Scientist: An exposed tryptophan sits just before the catalytic cysteines of our target, a Planctomycetia thioredoxin, and a 79-residue minibinder is modelled against it.

Target: MTRGPGTCPASLPRSASVESVPLSSSPANTQPTEADSGPALVYADDSNFDEVVLQAKGPVLVDFYADWCGPCQQLAPVLERVSQDLTEGRIVKVNVDQNPQLAARYNIQALPTLLVFVDGQVVQKAMGMQSEQEIRSLLQ

Starting binder: DDLEYILKILKNNESGKIKHNDKEIDFKAIIADETDDGIIFFIIIEVDGKIKSFAVKVKSKDEEEIAKVILDAIFEVVD

Modelled complex:
């Protein structure tokens, strides 16, 4: 009651607006890998960045990307793979074209840029394409 | 100095090397793609034997401003 629960159209899950699901556990409702821990990979924007990154428990790796960025497209499947076996923390993706204020706040000049947040503070930064091993090292 | 060198690489499509903090940065590729609201540069460099690839979007058509943005980005990637 806390946070305007009825105020937002977010009563529809964001990915649930896709086709939904077939038979038994519809994809709209089956994307939750586990609601208790929250999704291991999420998208952030100006409206939820504080909640999903700054107030998160555990380390958060934030990938600043853009659709026009070739190295970002190469990085995406690597981040998906790492996110599938995270035991702690999460990966957050931020599109800099849709979120120019966040990109400016963190002075994002080259893409991709990975920032690691712990307790709301940037503790690591890596720029450009990264290997899976490099990404896992940033989260340690 | 480094800005003038980057301008020469951009204008003449030359390969080249610059130095930053005792590191030698070797330009392997720089490809420009114009868009509605800027120029996208895909950049591949080699530093200390490692290849780094990244992209930068510059919303200016002024050659000196473009070169400065690219140089600043390269130095951040290397550092």
């Amino acid at each position: 009651m806390t946070r305007g629960p009825g105020t937002c159209p977010a009563s529809l899950p964001r990915s649930a607006s896709v086709e939904s699901v077939p038979l038994s556990s519809s994809p709209a409702n089956t994307q939750p890998t586990e609601a208790d821990s929250g999704p291991a990979l999420v998208y952030a924007d100006d409206s939820n960045f504080d909640e999903v990154v700054l107030q998160a428990k555990g380390p958060v790796l934030v990938d600043f990307y853009a659709d026009w960025c070739g190295p970002c497209q190469q990085l995406a499947p690597v981040l998906e793979r790492v996110s599938q076996d995270l035991t702690e923390g999460r990966i957050v993706k931020v599109n800099v074209d849709q979120n120019p204020q966040l990109a400016a706040r963190y002075n994002i000049q080259a893409l991709p840029t990975l920032l690691v947040f712990v307790d709301g503070q940037v503790v690591q930064k890596a720029m450009g394409m990264q290997s899976e091993q490099e990404i896992r090292s940033l989260l340690q | 100095d480094d800005l003038e060198y980057i301008l020469k690489i951009l204008k003449n499509n030359e390969s080249g090397k610059i130095k930053h903090n005792d590191k030698e940065i070797d330009f392997k590729a720089i490809i420009a793609d114009e868009t509605d609201d800027g120029i996208i540069f895909f950049i591949i460099i080699e530093v200390d034997g490692k290849i780094k690839s990244f992209a930068v979007k510059v919303k200016s058509k002024d050659e000196e401003e473009i070169a400065k943005v690219i140089l600043d980005a390269i130095f951040e990637v290397v550092d």

How do they meet?

Colleague: Binder strand 4 makes backbone hydrogen bonds with target Leu111 and Met129. Binder Ile40 and Lys57 touch that tryptophan, Trp68, while helix 2 lies against target Met127. All structures and binding changes here come from a computational model, not from measurement. Each design is compared with the parent, the best so far.

Scientist: Binder Lys19, in strand 1, has no steady target contact. Does Lys19Ile damage binding?

Colleague: It doesn't; predicted binding is stable. Isoleucine makes no contact either, so the lost charge probably matters little. The parent stays.

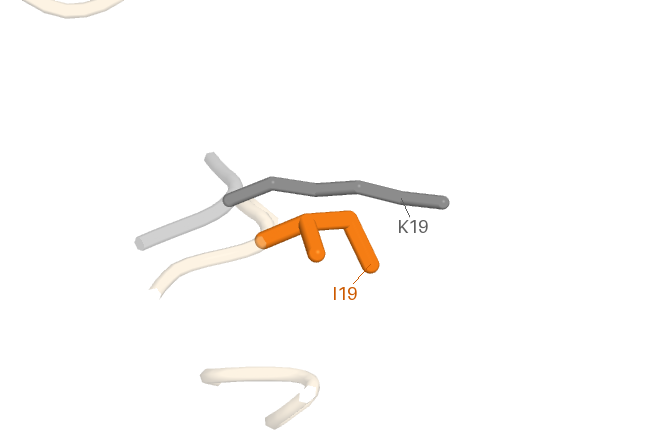
Lys19Ile, with no target residue nearby; close-ups show old side chains gray, new ones orange and target residues blue. Only one of the repeated predictions is pictured each time, with dashes for its possible hydrogen bonds; the description keeps to bonds found in a majority of the models.

Scientist: Phe54, in strand 4, rests on target Ala110. With Phe54Leu, would the binder hold more firmly?

Colleague: No, about as firmly, the model says. Leucine only grazes target Pro71, Ala110, Leu111 and Gly128, so the ring seems dispensable. Phe54 stays.

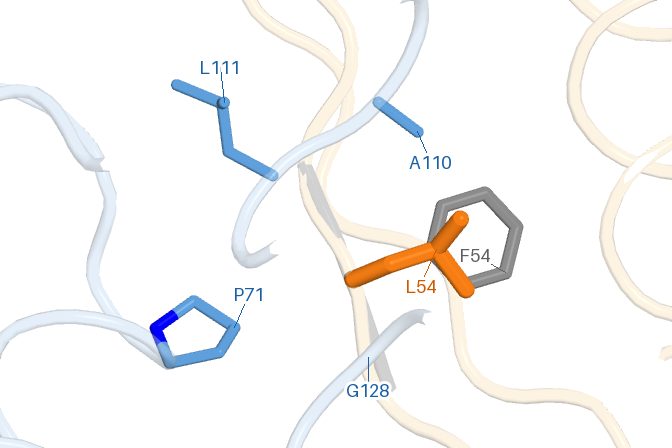
Phe54Leu with target Pro71, Ala110, Leu111 and Gly128.

Scientist: Ser53, in the same strand, bonds backbone to backbone with target Met129. Evaluate Ser53Asp: better, worse or equivalent?

Colleague: Predicted equivalent, so it isn't kept. Aspartate retains that bond, which needs no particular side chain, and touches target Pro71, while binder Ala55 loses contact with target Trp68 and Cys69.

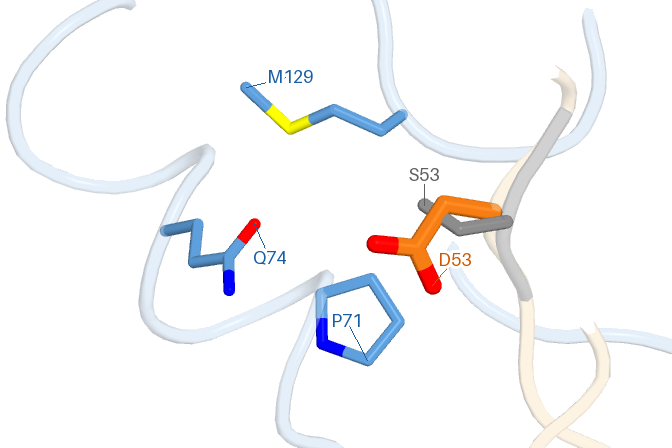
Ser53Asp with target Pro71, Gln74 and Met129.

Scientist: Glu63, in helix 2, has no lasting target contact. Is Glu63Pro better, worse or the same as the parent?

Colleague: The same, as computed, and the parent stays. Proline makes no contact either, and is probably tolerated because it sits near the helix's start.

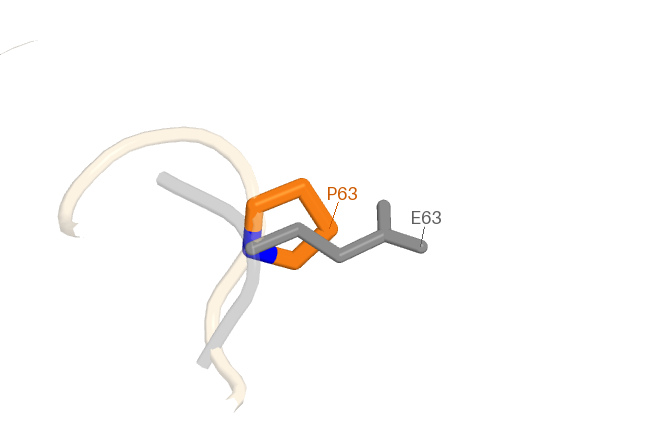
Glu63Pro, with no target residue close enough to draw.

Scientist: Ala55, in strand 4, touches target Trp68 and Cys69 and bonds to the Leu111 backbone. Would Ala55Met make the binder better?

Colleague: Probably not; it looks worse in the prediction, so alanine stays. Methionine keeps those contacts and adds target Pro71, but likely crowds a spot where the backbones come close.

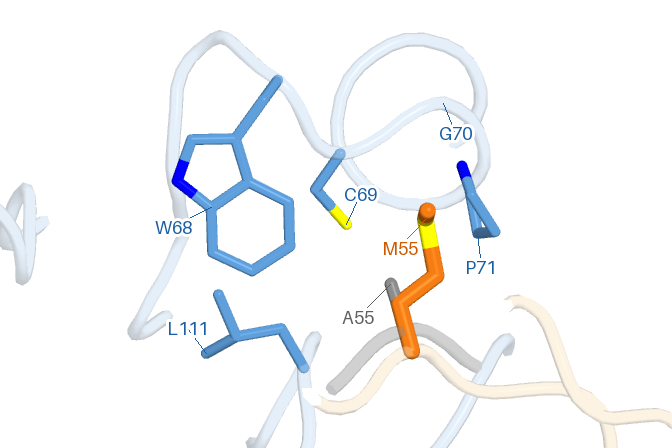
Ala55Met with target Trp68, Cys69, Gly70, Pro71 and Leu111.

Scientist: Ile40, in strand 3, leans on target Trp68. Good or bad for binding: Ile40Met?

Colleague: Bad, by prediction, and it is dropped. Methionine still touches Trp68, so the contacts don't explain it. A long, flexible side chain may fit less well here.

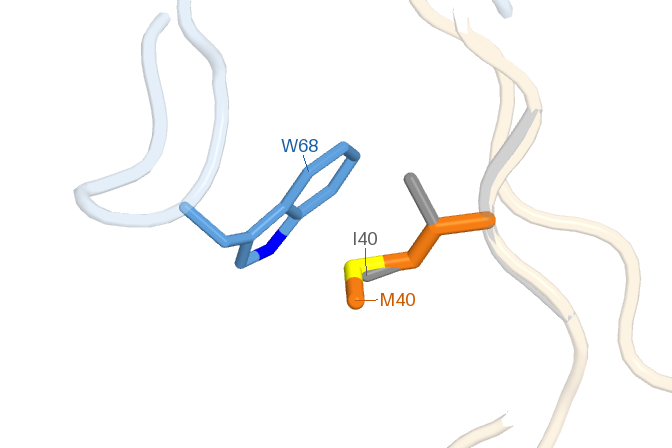
Ile40Met with target Trp68, the old binder laid onto the new pose.

Scientist: Phe27, in strand 2, has no steady hold on the target. Does Phe27Val damage binding?

Colleague: It doesn't; predicted binding improves, and this becomes the parent. Valine makes no target contact either, so any effect is presumably indirect, perhaps through its preference for strands.

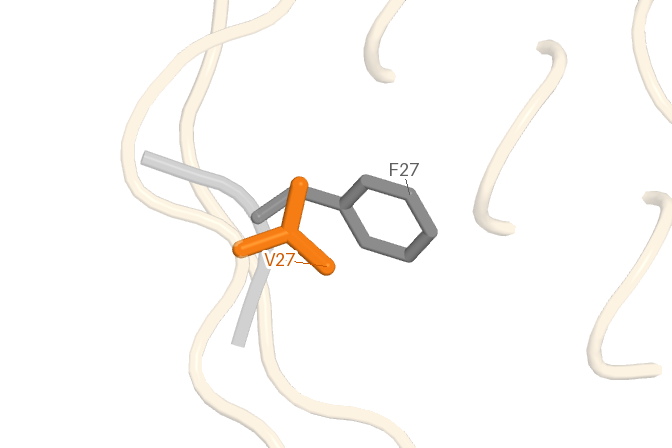
Phe27Val, with no target residue within drawing range.

Scientist: Lys57, in strand 4, lies against target Trp68. Would Lys57Arg give a firmer hold?

Colleague: No, the modelled hold is about as firm, so lysine stays. Arginine keeps Trp68 and forms a salt bridge with target Asp97, while binder Lys50 loses its bridge to target Glu134. The two may offset each other.

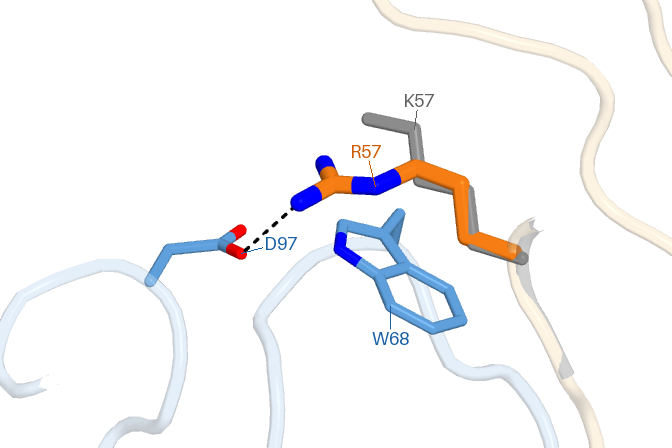
Lys57Arg with target Trp68 and Asp97.

Scientist: Phe42, in strand 3, touches target Pro71; Ala55 meets Trp68, Cys69 and Leu111; and Val69, in helix 2, brushes target Gln109. How does Phe42Trp/Ala55Pro/Val69Ile rate?

Colleague: A far worse binder by prediction, and it is discarded. The model cannot place it reliably on the target. No change is isolated, but proline is a suspect, since it lacks the amide hydrogen used in strand pairing.

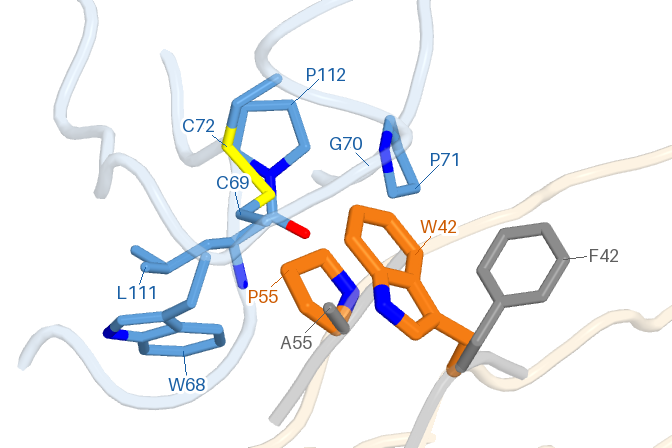
Ala55Pro and Phe42Trp, laid onto the earlier pose, with target Trp68, Cys69, Gly70, Pro71, Cys72, Leu111 and Pro112.

Scientist: With Phe42 resting on target Pro71, is Phe42Glu better, worse or the same?

Colleague: Better, as predicted, and it joins Val27 in the parent. Glutamate still touches Pro71, though binder Lys50 loses its bridge to target Glu134. Target Gly70 and Pro71 begin a helix, where exposed backbone amides and the helix dipole plausibly favor a negative charge.

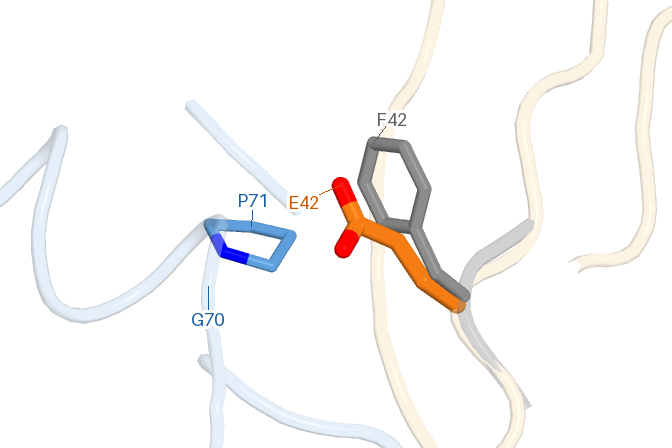
Phe42Glu with target Gly70 and Pro71.

Scientist: Ile40 and Lys57 both touch target Trp68, while Asp48, in a binder loop, has no steady contact. Would Ile40Asn/Asp48Glu/Lys57Arg help?

Colleague: Probably not; predicted binding looks unchanged, and the parent stays. Asn40, Arg57 and now Ala55 touch Trp68, Arg57 pairs with target Asp97, and Glu48 stays clear. Position 40 may not need a hydrophobic residue, though the changes could mask one another.

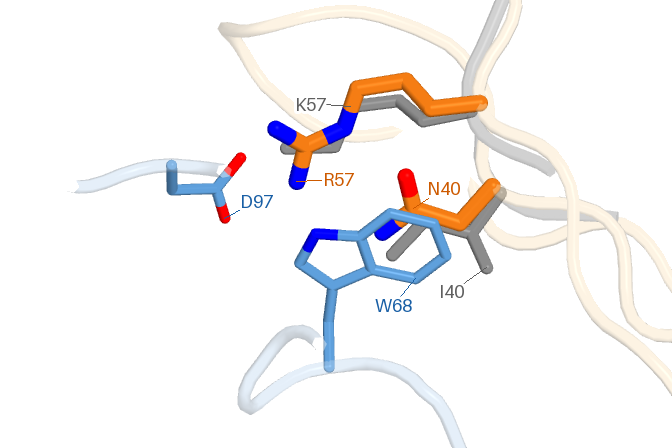
Lys57Arg and Ile40Asn with target Trp68 and Asp97.

Scientist: Ala29, in strand 2, has no steady contact; Ser53 touches target Pro71 and bonds to Met129; Lys57 meets Trp68. Good or bad: Ala29Lys/Ser53Trp/Lys57Arg?

Colleague: Neither, according to the model, so none is kept. Trp53 retains the backbone bond and spreads over target Gly70, Pro71, Gln74 and Met129. Arg57 reaches Asp97, Ala55 gains Pro71, and Lys29 makes no contact. More contact need not mean better predicted binding.

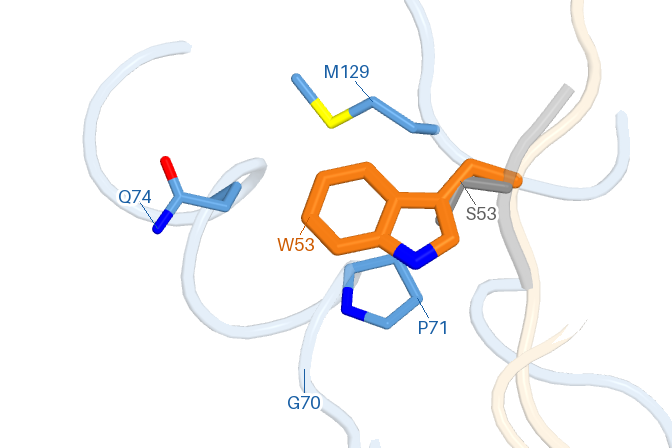
Ser53Trp with target Gly70, Pro71, Gln74 and Met129.

Scientist: Ile40 sits against target Trp68. Does Ile40Thr damage binding?

Colleague: It doesn't; computed binding holds steady, and isoleucine stays. Threonine keeps the contact, and binder Ala55 also reaches Trp68. Given the methionine and asparagine designs, compactness may matter more here than hydrophobicity.

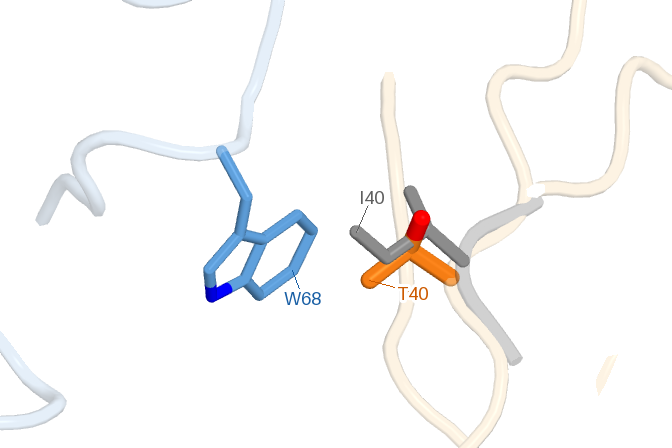
Ile40Thr with target Trp68.

Scientist: In this parent, Ala55 touches target Cys69 and bonds to Leu111. Would Ala55Tyr hold the target more firmly?

Colleague: No, far less firmly in the prediction, so it is dropped. No trustworthy binding arrangement emerges. As with methionine, bulk is the likely trouble, and a rigid ring would be even harder to accommodate.

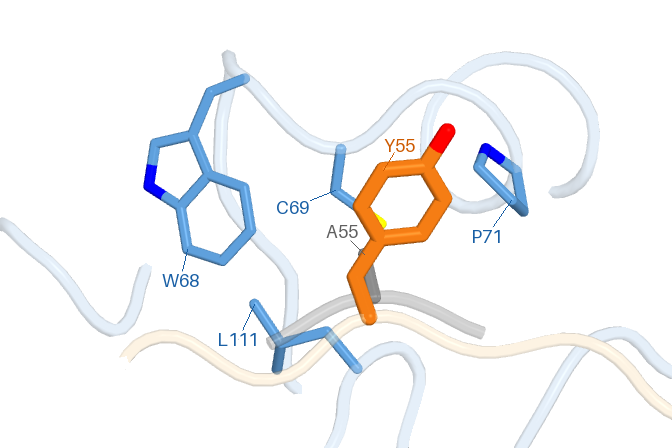
Ala55Tyr with target Trp68, Cys69, Pro71 and Leu111.

Scientist: Leu10, in helix 1, and Asp72, in helix 2, lack steady contacts; Ser53 meets target Pro71 and Met129. Evaluate Leu10Ile/Ser53Trp/Asp72Asn.

Colleague: A better binder by prediction, and all three enter the parent. Trp53 again covers target Gly70, Pro71, Gln74 and Met129, keeping the backbone bond. Ala55 gains Pro71, Asn72 grazes target Gln109, and Ile10 stays clear. Trp53 also appeared in a design with no gain, so the credit belongs to the combination.

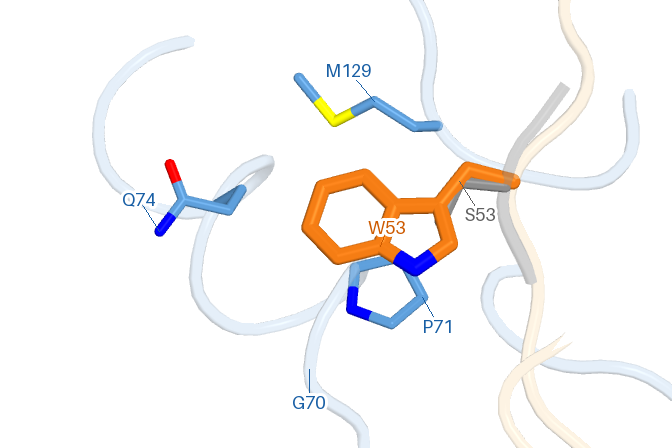
Ser53Trp beside target Gly70, Pro71, Gln74 and Met129.

Scientist: Val77, in helix 2, nestles against target Met127. Is Val77Trp better, worse or the same?

Colleague: Far worse, as modelled, so valine stays. Tryptophan still touches Met127, and the contacts alone don't explain the drop. Its large ring may keep the helix from settling against the target.

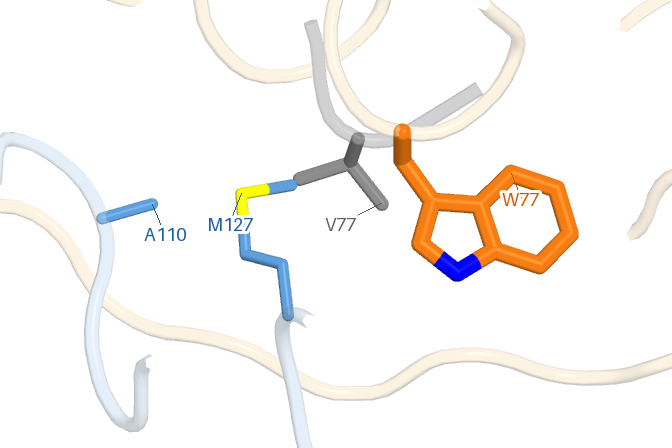
Val77Trp with target Ala110 and Met127.

Scientist: Neighboring Glu76 forms a salt bridge with target Lys125 and touches Met127. Would Glu76Ala improve the binder?

Colleague: Probably not; the prediction looks unchanged, and glutamate stays. Alanine loses the bridge but touches target Gln109 and Met127. The bridge may be worth little, as is common when water competes for both charges.

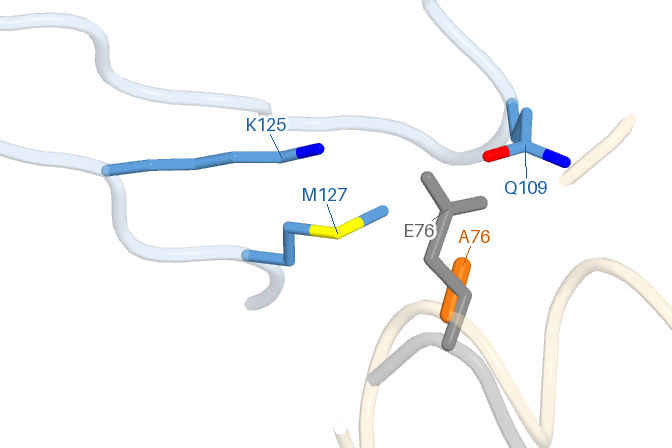
Glu76Ala with target Gln109, Lys125 and Met127.

Scientist: Ile40 and Lys57 lie on target Trp68, and Glu76 meets Lys125 and Met127. Good or bad: Ile40Leu/Lys57Ala/Glu76Pro?

Colleague: Very bad for predicted binding, and the parent stays. Leu40, Ala57 and now Ala55 touch Trp68, but Pro76 has no steady target contact. Since alanine is tolerated at 76, helix distortion by proline is likelier than the lost bridge, though the other changes may contribute.

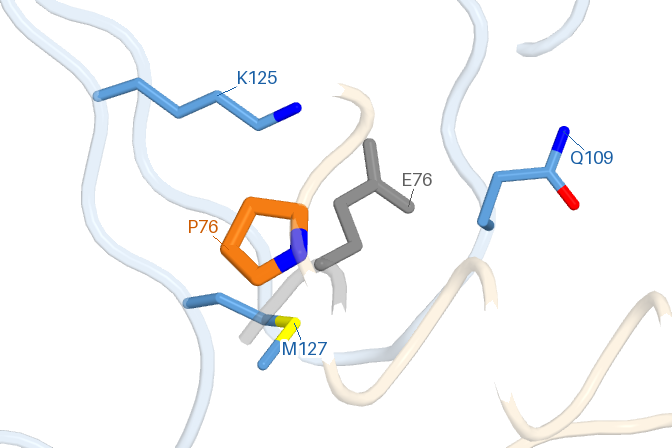
Glu76Pro with target Gln109, Lys125 and Met127.

Scientist: Lys57 still rests on target Trp68. Does Lys57Arg damage binding in this parent?

Colleague: It doesn't; predicted binding is stable, so lysine stays. Arginine again keeps Trp68 and pairs with target Asp97, a bridge that seems to add little.

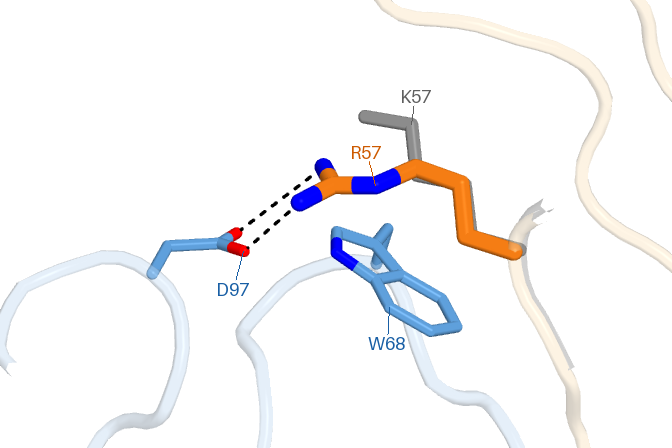
Lys57Arg beside target Trp68 and Asp97.

Scientist: Which design is best overall?

Colleague: Leu10Ile/Phe27Val/Phe42Glu/Ser53Trp/Asp72Asn, predicted to bind far better than the start, with a confidently modelled interface.

Final binder: DDLEYILKIIKNNESGKIKHNDKEIDVKAIIADETDDGIIFEIIIEVDGKIKWFAVKVKSKDEEEIAKVILNAIFEVVD

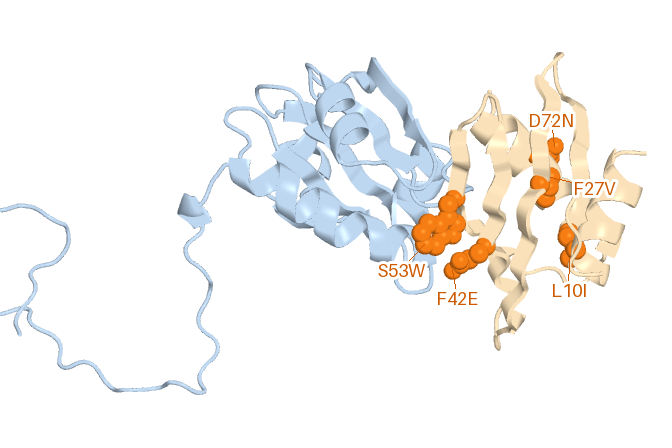
The final complex, target pale blue and binder pale orange, with side chains that differ from the start as orange spheres.

Scientist: What does this target want from a binder?

Colleague: The predictions favor a strand whose positions 53 and 55 bond to the backbone of target Met129 and Leu111, with hydrophobic 54 and 56 against Ala110. Position 55 should stay small, while 53 has room for tryptophan. Glutamate suits 42, and in the final model it hydrogen-bonds to the target Gly70 backbone. Target Trp68 is well served by a compact residue at 40 and lysine or arginine at 57, and Met127 by valine at 77. Away from the interface, valine is favored at 27.

The salt bridges to target Asp97 and Lys125 look optional. The predictions argue against bulk at 55 and 77, against methionine at 40 and, less certainly, against proline at 55 or 76.